The site on universal stress protein A (UspA) poses a problem of mixed chemistry. Aliphatic and aromatic side chains from helix, strand and loop lie among charged residues and exposed backbone, so a binder has to cover greasy surface without leaving polar groups stranded away from water.

Target sequence: MNKKKILVPIDGTERSMHSLEFIKGIFKKDEVEVEIMNVKELVFIDGISLAEEIKNSENLGRRILDKAAEIMGEYDVKVHFTFGYPGDEIIRKAKEDNVDFIVMTKSTKKGLTRMIGSVTASVVKQAKCIVMIVPE

Starting nanobody (VHH) sequence: QVQLQESGGGLVQAGGSLRLSCAASGSTSGIIVRGWYRQAPGKEREFVAAILTNGYPIYRDSVKGRFTISRDNAKNTVYLQMNSLKPEDTAVYYCAALRKIGDSLIQYWGQGTQVTVSS

Folding the sequences together gives this model.
């Protein structure tokens, strides 16, 4: 009766959403709990207050996560937004929630399909659970 | 409300180090960012460093590698370790906190502490 916990990092690109379709193709709704996360690297921008940048980032993150949750339909889904370095935050969340799998794409940038993205490489190096890499 | 108390400022020679502290008290629930700003004479107050509740730090480019922000949650205190100080770092340093109340973000300021870096 134990559902598998899957952590799915996304960045709002269409390529990152392919991880969600992969899960739907492999796992039945009653087999998994899916936690979709978005990480924003907060930076200081001259002329924009930190409060304003935080608010803008949270709003964008919410929109990205809402779209991702819609893709999953009737699956058991939680969403999570945070600030930080994406690789570090993904590993921290996976440990905190004791996830069974991390599912993420190989690269989010068009034209880099043969290379592992820096976030993906960092997660693979640090993860203590199974990491599934969706190639495209 | 939120009260912020700075300490650790002073006079130091170029290349030296100082550690600033900022203790928060009062209605501290809802603080999402703690940080430091500075203001040199005749200049606008500028951002230096901040730390989010999850420990994520942000730095002004000119202080990266020289300054480190950290926190002690048990003491409700943030620190700014300032190494390799330059005369250009001379300013009044203000502790700051950003508190979220509902949909509003409220900025709080400390009184400021003088940092003077002599050549």

In the starting model, the binder's CDR2 loop lies against target residues L42 to F44 and T82 to Y85, with framework residue F47 also resting on target F44. CDR3 meets the target helix that carries A51 and E58. Every structure and every change in binding here comes from computation, with no measurement to confirm it. Each round mutates the parent sequence, meaning the best design so far, and is compared with it.

## Round 1: positions 56 and 98

Following Y to I at position 56 and L to W at position 98, the target is predicted to be bound far more weakly than by the parent sequence.

In the parent, Y56 in CDR2 hydrogen-bonds to the backbone of target L42 and lies against target L42, G84 and Y85, while L98 in CDR3 touches target A51. The mutant cannot be placed reliably, so its contacts are unknown. Losing a flat ring or crowding the helix could each be responsible. Neither mutation is kept.

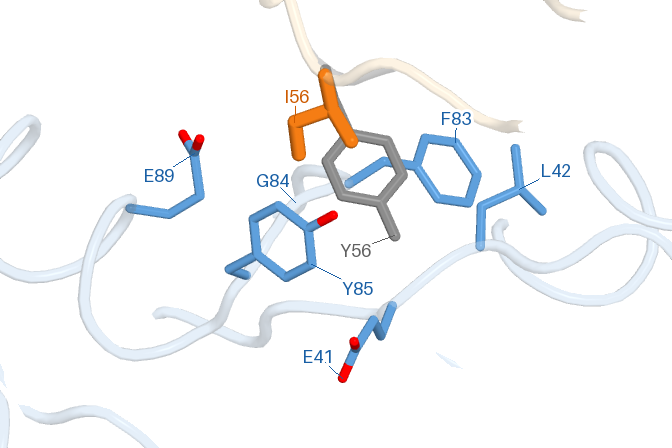
Y to I at position 56, overlaid on the parent's pose near target L42, G84 and Y85, with the old side chain gray, the new one orange and target residues blue. In every panel, a dashed line is a polar contact in that particular model; some don't hold up in repeat predictions, and the text doesn't count them.

## Round 2: positions 32 and 103

The mutant with I to P at position 32 and D to T at position 103 is expected to bind far less avidly than the parent sequence.

Beforehand, I32 in CDR1 only grazes target I54, and D103 in CDR3 grazes target K55. Such light contacts do not explain the drop, and the mutant has no trustworthy pose. Proline may distort CDR1, or the lost negative charge may matter near the lysine. The parent stands.

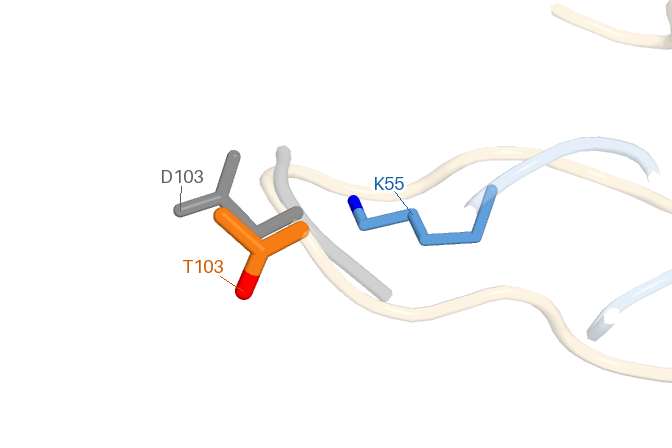
D to T at position 103, overlaid on the parent's pose beside target K55.

## Round 3: position 52

Where L is changed to F at position 52, predicted affinity climbs.

L52 in CDR2 sits against target L42 and F83. Phenylalanine keeps both and also reaches target I54, suggesting that the larger ring better fills a hydrophobic patch where loop, strand and helix meet. Elsewhere, framework R60 gains a salt bridge to target D46, while binder Y56 and I58 lose their packing against target L42 and V43, respectively. F52 is carried forward.

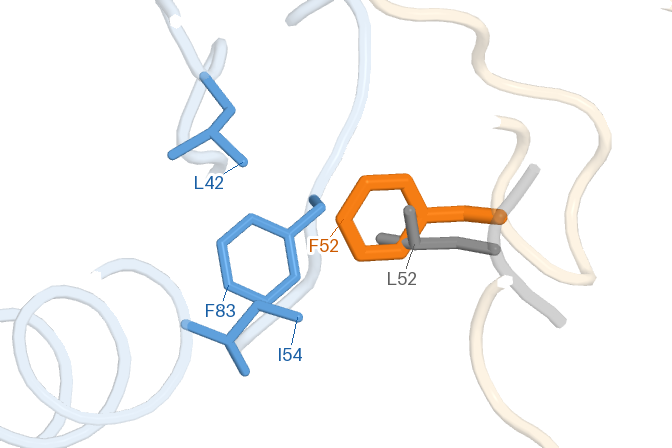
L to F at position 52, among target L42, I54 and F83.

## Round 4: position 56

For Y to L at position 56, the computed verdict is a steep decline from the parent sequence.

The tyrosine spans target F83, G84 and Y85 and hydrogen-bonds to the backbone of target L42. The mutant yields no dependable pose, but this lone substitution shows that the position matters. Because glycine leaves the target backbone exposed, a flat ring plausibly fits there better than a branched chain. Y56 stays.

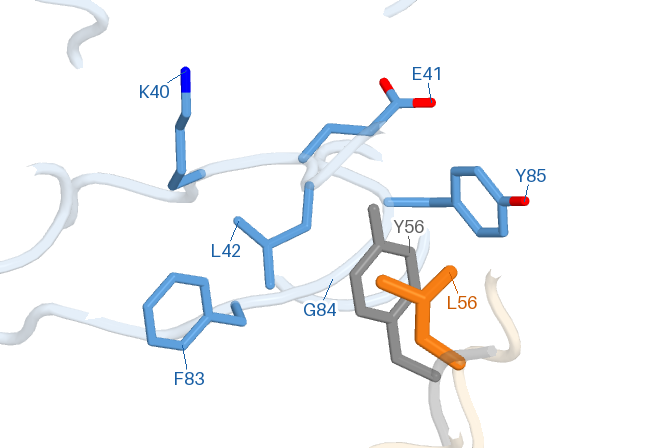
Y to L at position 56, near target L42, F83, G84 and Y85.

## Round 5: position 57

Here is what P to F at position 57 does: it lowers predicted affinity.

Both side chains at this CDR2 position merely brush target Y85, so the contacts offer no explanation. Proline restricts the backbone and may help hold its neighbors in place. The mutation is dropped.

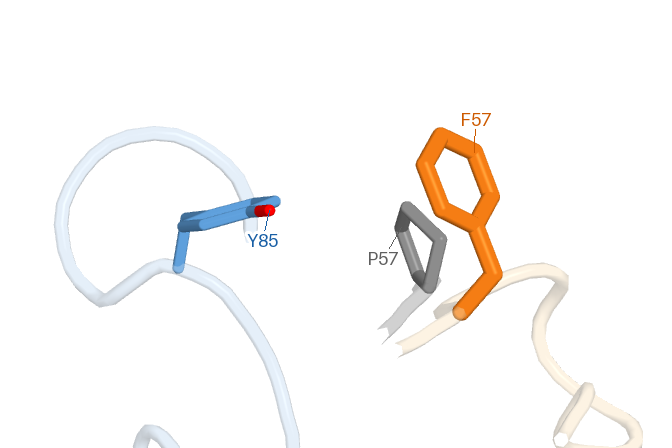
P to F at position 57, beside target Y85.

## Round 6: positions 100 and 104

After K to R at position 100 and S to D at position 104, the target is predicted to be bound better than by the parent sequence.

In CDR3, R100 preserves the salt bridge that lysine makes with target E58. S104 has no consistent contact, whereas D104 just reaches target K55. Arginine can engage a carboxylate across its broad guanidinium group, and aspartate complements a nearby lysine, so either could contribute. Both join the parent.

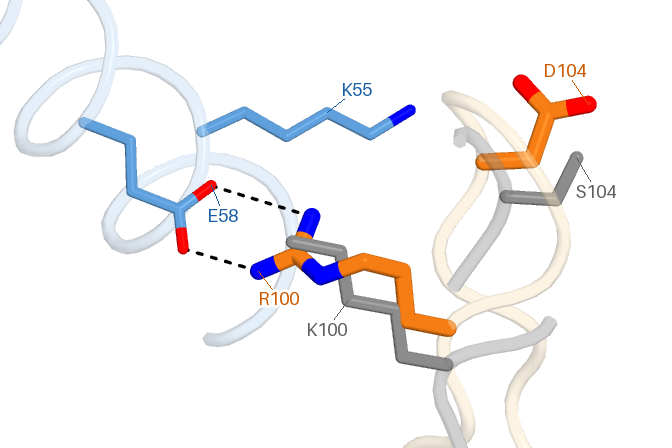
K to R at position 100 and S to D at position 104, with target K55 and E58.

## Round 7: position 105

The mutant with L to V at position 105 is expected to bind less avidly than the parent sequence.

L105 in CDR3 lies along the target helix at A51, I54 and K55. Valine, a carbon shorter, keeps A51 and K55 but loses I54. Reach probably matters here, and a new contact between binder I58 and target L50 does not appear to compensate. L105 remains.

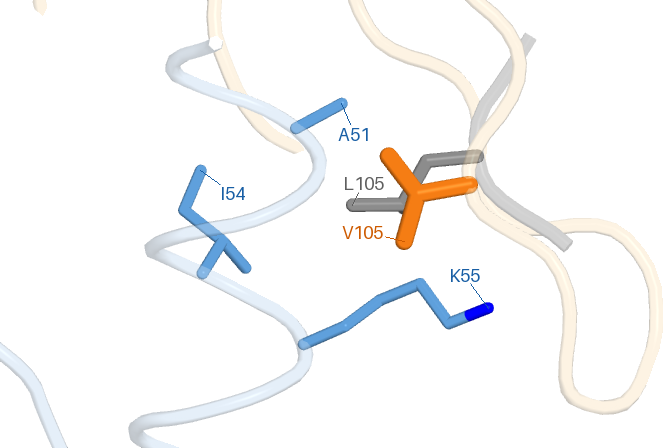
L to V at position 105, facing target A51, I54 and K55.

## Round 8: positions 56 and 105

With Y to L at position 56 and L to W at position 105, modelled affinity falls sharply.

Binder L56 still touches target F83, G84 and Y85, but gives up target E41 and the hydrogen bond to the L42 backbone. Binder W105 shifts along the helix, keeping target I54 and K55 while trading A51 for E58, and other contacts with target L50 and I54 rearrange. Leucine at 56 is already very costly alone in round 4, so the tryptophan's own effect is unclear. Both are discarded.

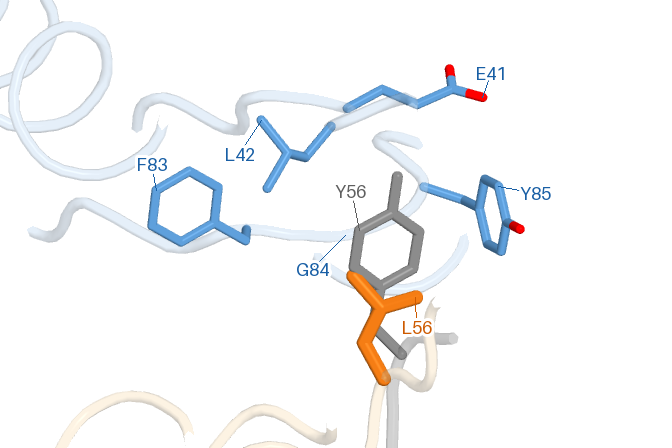
Y to L at position 56, with target E41, L42, F83, G84 and Y85.

## Round 9: position 56

The prediction for Y to W at position 56 is a decline from the parent sequence.

Tryptophan retains contact with target E41, F83, G84 and Y85, and leans on target L42 instead of hydrogen-bonding to its backbone. Meanwhile, binder F52 and I58 both lose touch with that leucine. The bulkier ring may displace its neighbors, a reminder to look beyond the mutated residue. The parent is unchanged.

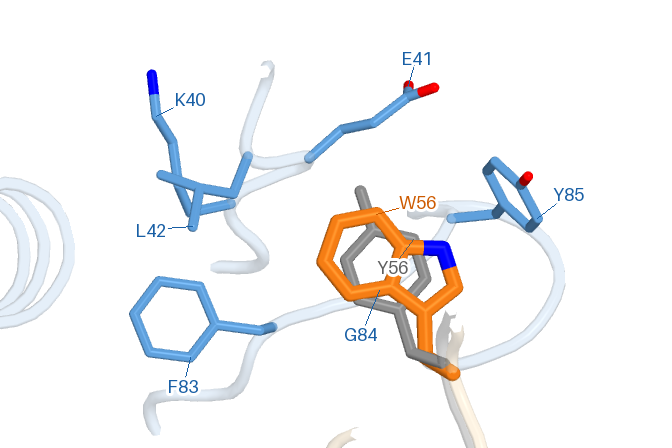
Y to W at position 56, with target E41, L42, F83 and Y85.

## Round 10: positions 56 and 57

Combining Y to A at position 56 with P to L at position 57 greatly lowers predicted affinity.

No reliable placement emerges. Alanine is presumably too small to replace the tyrosine across target E41 and F83 to Y85, and removing the proline, which only skims target Y85, may loosen CDR2. This agrees with rounds 4 and 5, though the two effects cannot be separated. Neither mutation is retained.

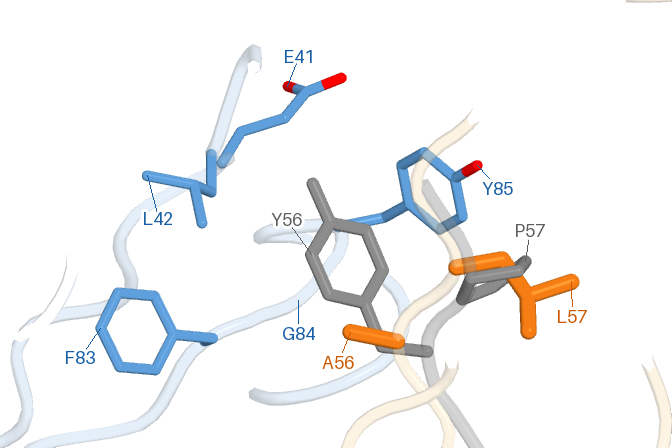
Y to A at position 56 and P to L at position 57, overlaid on the parent's pose near target L42, F83 and Y85.

## Round 11: positions 98 and 100

Following L to V at position 98 and R to K at position 100, the target is expected to be held less tightly than by the parent sequence.

Binder V98 contacts target L50 and A51, as leucine does. Binder K100 keeps the salt bridge to target E58 but sits close to the positive charge of target R62. Repulsion or a looser fit by valine could explain the decline, which comes despite new hydrogen bonds from binder Y37 and Q107 to the backbone of target L50. L98 and R100 stay.

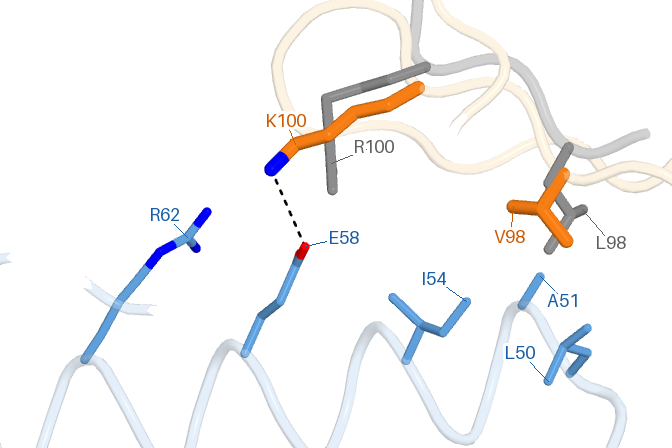
L to V at position 98 and R to K at position 100, with target L50, A51, E58 and R62.

## Round 12: positions 52 and 58

The mutant with F to L at position 52 and I to Y at position 58 is predicted to bind far less avidly than the parent sequence.

Binder L52 loses target I54, undoing round 3. In CDR2, Y58 keeps the isoleucine's contact with target L42, adding target F44 and a hydrogen bond to the backbone of target G84. However, binder Y56 exchanges target E41 and its L42 hydrogen bond for target E89 and R92, and binder E46 approaches the like-charged target D46. The reversal at 52 probably accounts for some of the loss, and the rearrangement may add to it. The parent is retained.

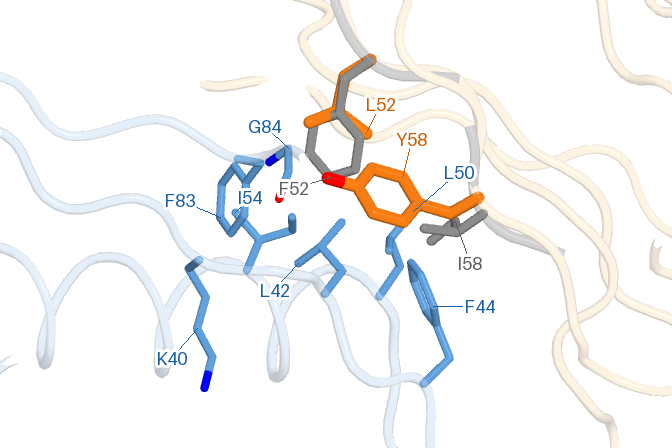
F to L at position 52 and I to Y at position 58, with target L42, F44, I54, F83 and G84.

## Round 13: positions 56 and 59

Where Y to F at position 56 is paired with Y to F at position 59, computed affinity rises.

Binder F56 loses the backbone hydrogen bond but makes nonpolar contact with target L42, while still covering target E41, F83, G84 and Y85. In CDR2, F59 lightly touches target F44, where Y59 has no lasting contact, and binder P57 settles against target Y85. Neither mutation can take sole credit, but the result suggests that the ring at 56 matters more than its hydroxyl. Both are carried forward.

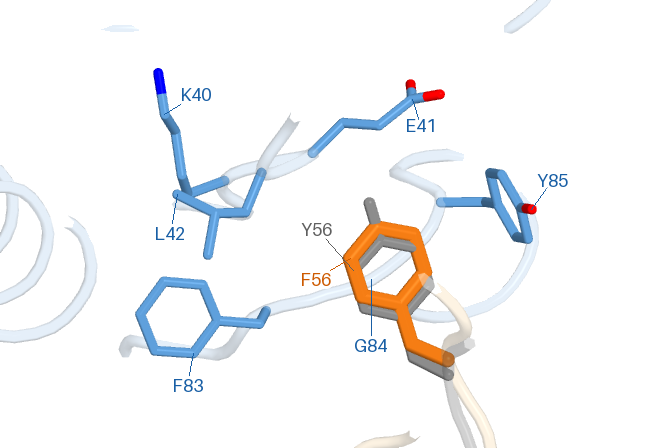
Y to F at position 56, with target E41, L42, F83, G84 and Y85.

## Round 14: position 58

For I to T at position 58, the modelled result is weaker binding than with the parent sequence.

Binder I58 rests against target L42 and L50. Threonine keeps L42 and hydrogen-bonds to its backbone, but loses L50, and binder F52 also parts from target L42. The new bond apparently does not repay the lost hydrophobic contact. I58 is kept.

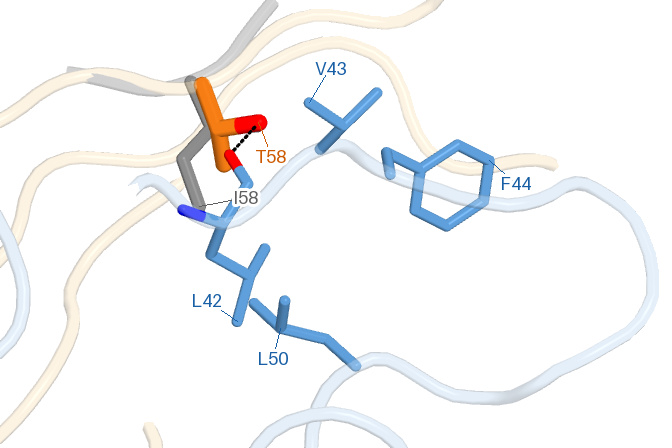
I to T at position 58, near target L42, V43, F44 and L50.

## Round 15: positions 98 and 104

Together, L to K at position 98 and D to V at position 104 cut predicted affinity severely.

In the parent, L98 nestles against target L50 and A51, and D104 lies at the edge of target K55. The mutant's pose is too uncertain to interpret. Lysine may bring a charge into a nonpolar patch, while valine removes a possible attraction to target K55. Both are rejected.

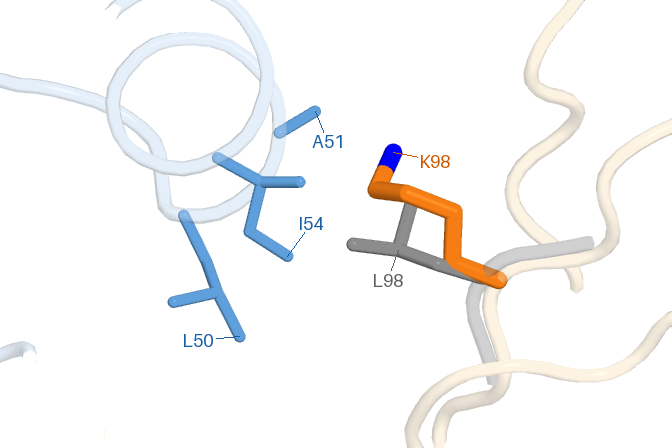
L to K at position 98, overlaid on the parent's pose near target L50, A51 and I54.

## Round 16: positions 52 and 105

After F to Y at position 52 and L to F at position 105, the target is predicted to be bound far worse than by the parent sequence.

Binder Y52 keeps target L42 and F83, and binder F105 keeps target A51 and K55, but both lose target I54. Binder N54 gains a hydrogen bond to target T82, while binder F56, P57 and R60 lose their interactions with target F83, Y85 and D46, respectively. A hydroxyl in a greasy patch or a rigid ring against the helix could each shift the interface. Neither is adopted.

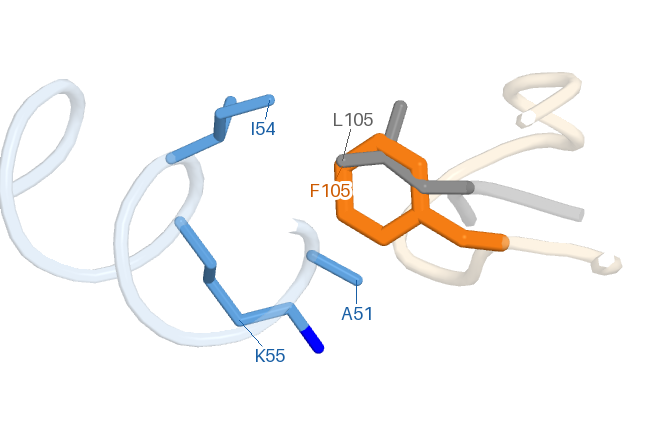
L to F at position 105, facing target A51, I54 and K55.

## The final design and what the target favors

The best design is that of round 13, predicted to bind far better than the start, with a confidently modelled interface. It carries L to F at position 52, Y to F at positions 56 and 59, K to R at position 100 and S to D at position 104.

Final sequence: QVQLQESGGGLVQAGGSLRLSCAASGSTSGIIVRGWYRQAPGKEREFVAAIFTNGFPIFRDSVKGRFTISRDNAKNTVYLQMNSLKPEDTAVYYCAALRRIGDDLIQYWGQGTQVTVSS

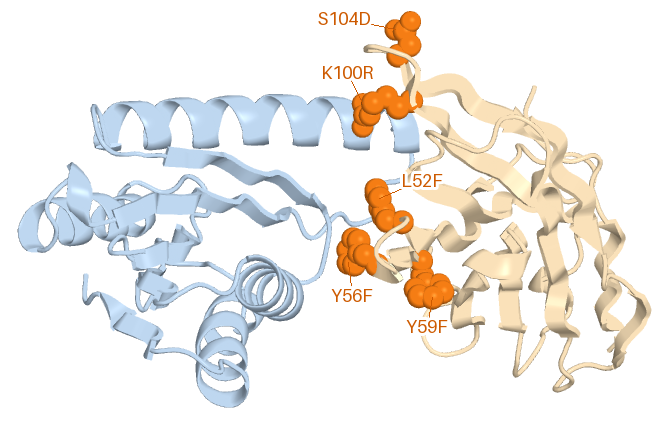
The whole final complex, with the target pale blue, the binder pale orange and side chains that differ from the start as orange spheres.

The predictions favor a closely fitted hydrophobic center in CDR2. Binder position 52 suits phenylalanine, which links target L42, I54 and F83. Position 56 suits a single aromatic ring over target F83 to Y85, with proline at 57 and isoleucine at 58 beside it. In CDR3, leucines at 98 and 105 fare best among the variants tried against the helix from target L50 to K55.

Around this center, the favored design pairs opposite charges: binder R100 with target E58, binder R60 with target D46 and, more loosely, binder D104 with target K55. The individual benefits of binder F56, F59, R100 and D104 remain unresolved because they arrive in pairs.

The predictions disfavor aliphatic or oversized side chains at 56, a shorter one at 105, and trading hydrophobic contact for a hydrogen bond at 58. Paired mutations also caution, less conclusively, against charge or bulk at 98, aromatic rings at 105 and a hydroxyl at 52.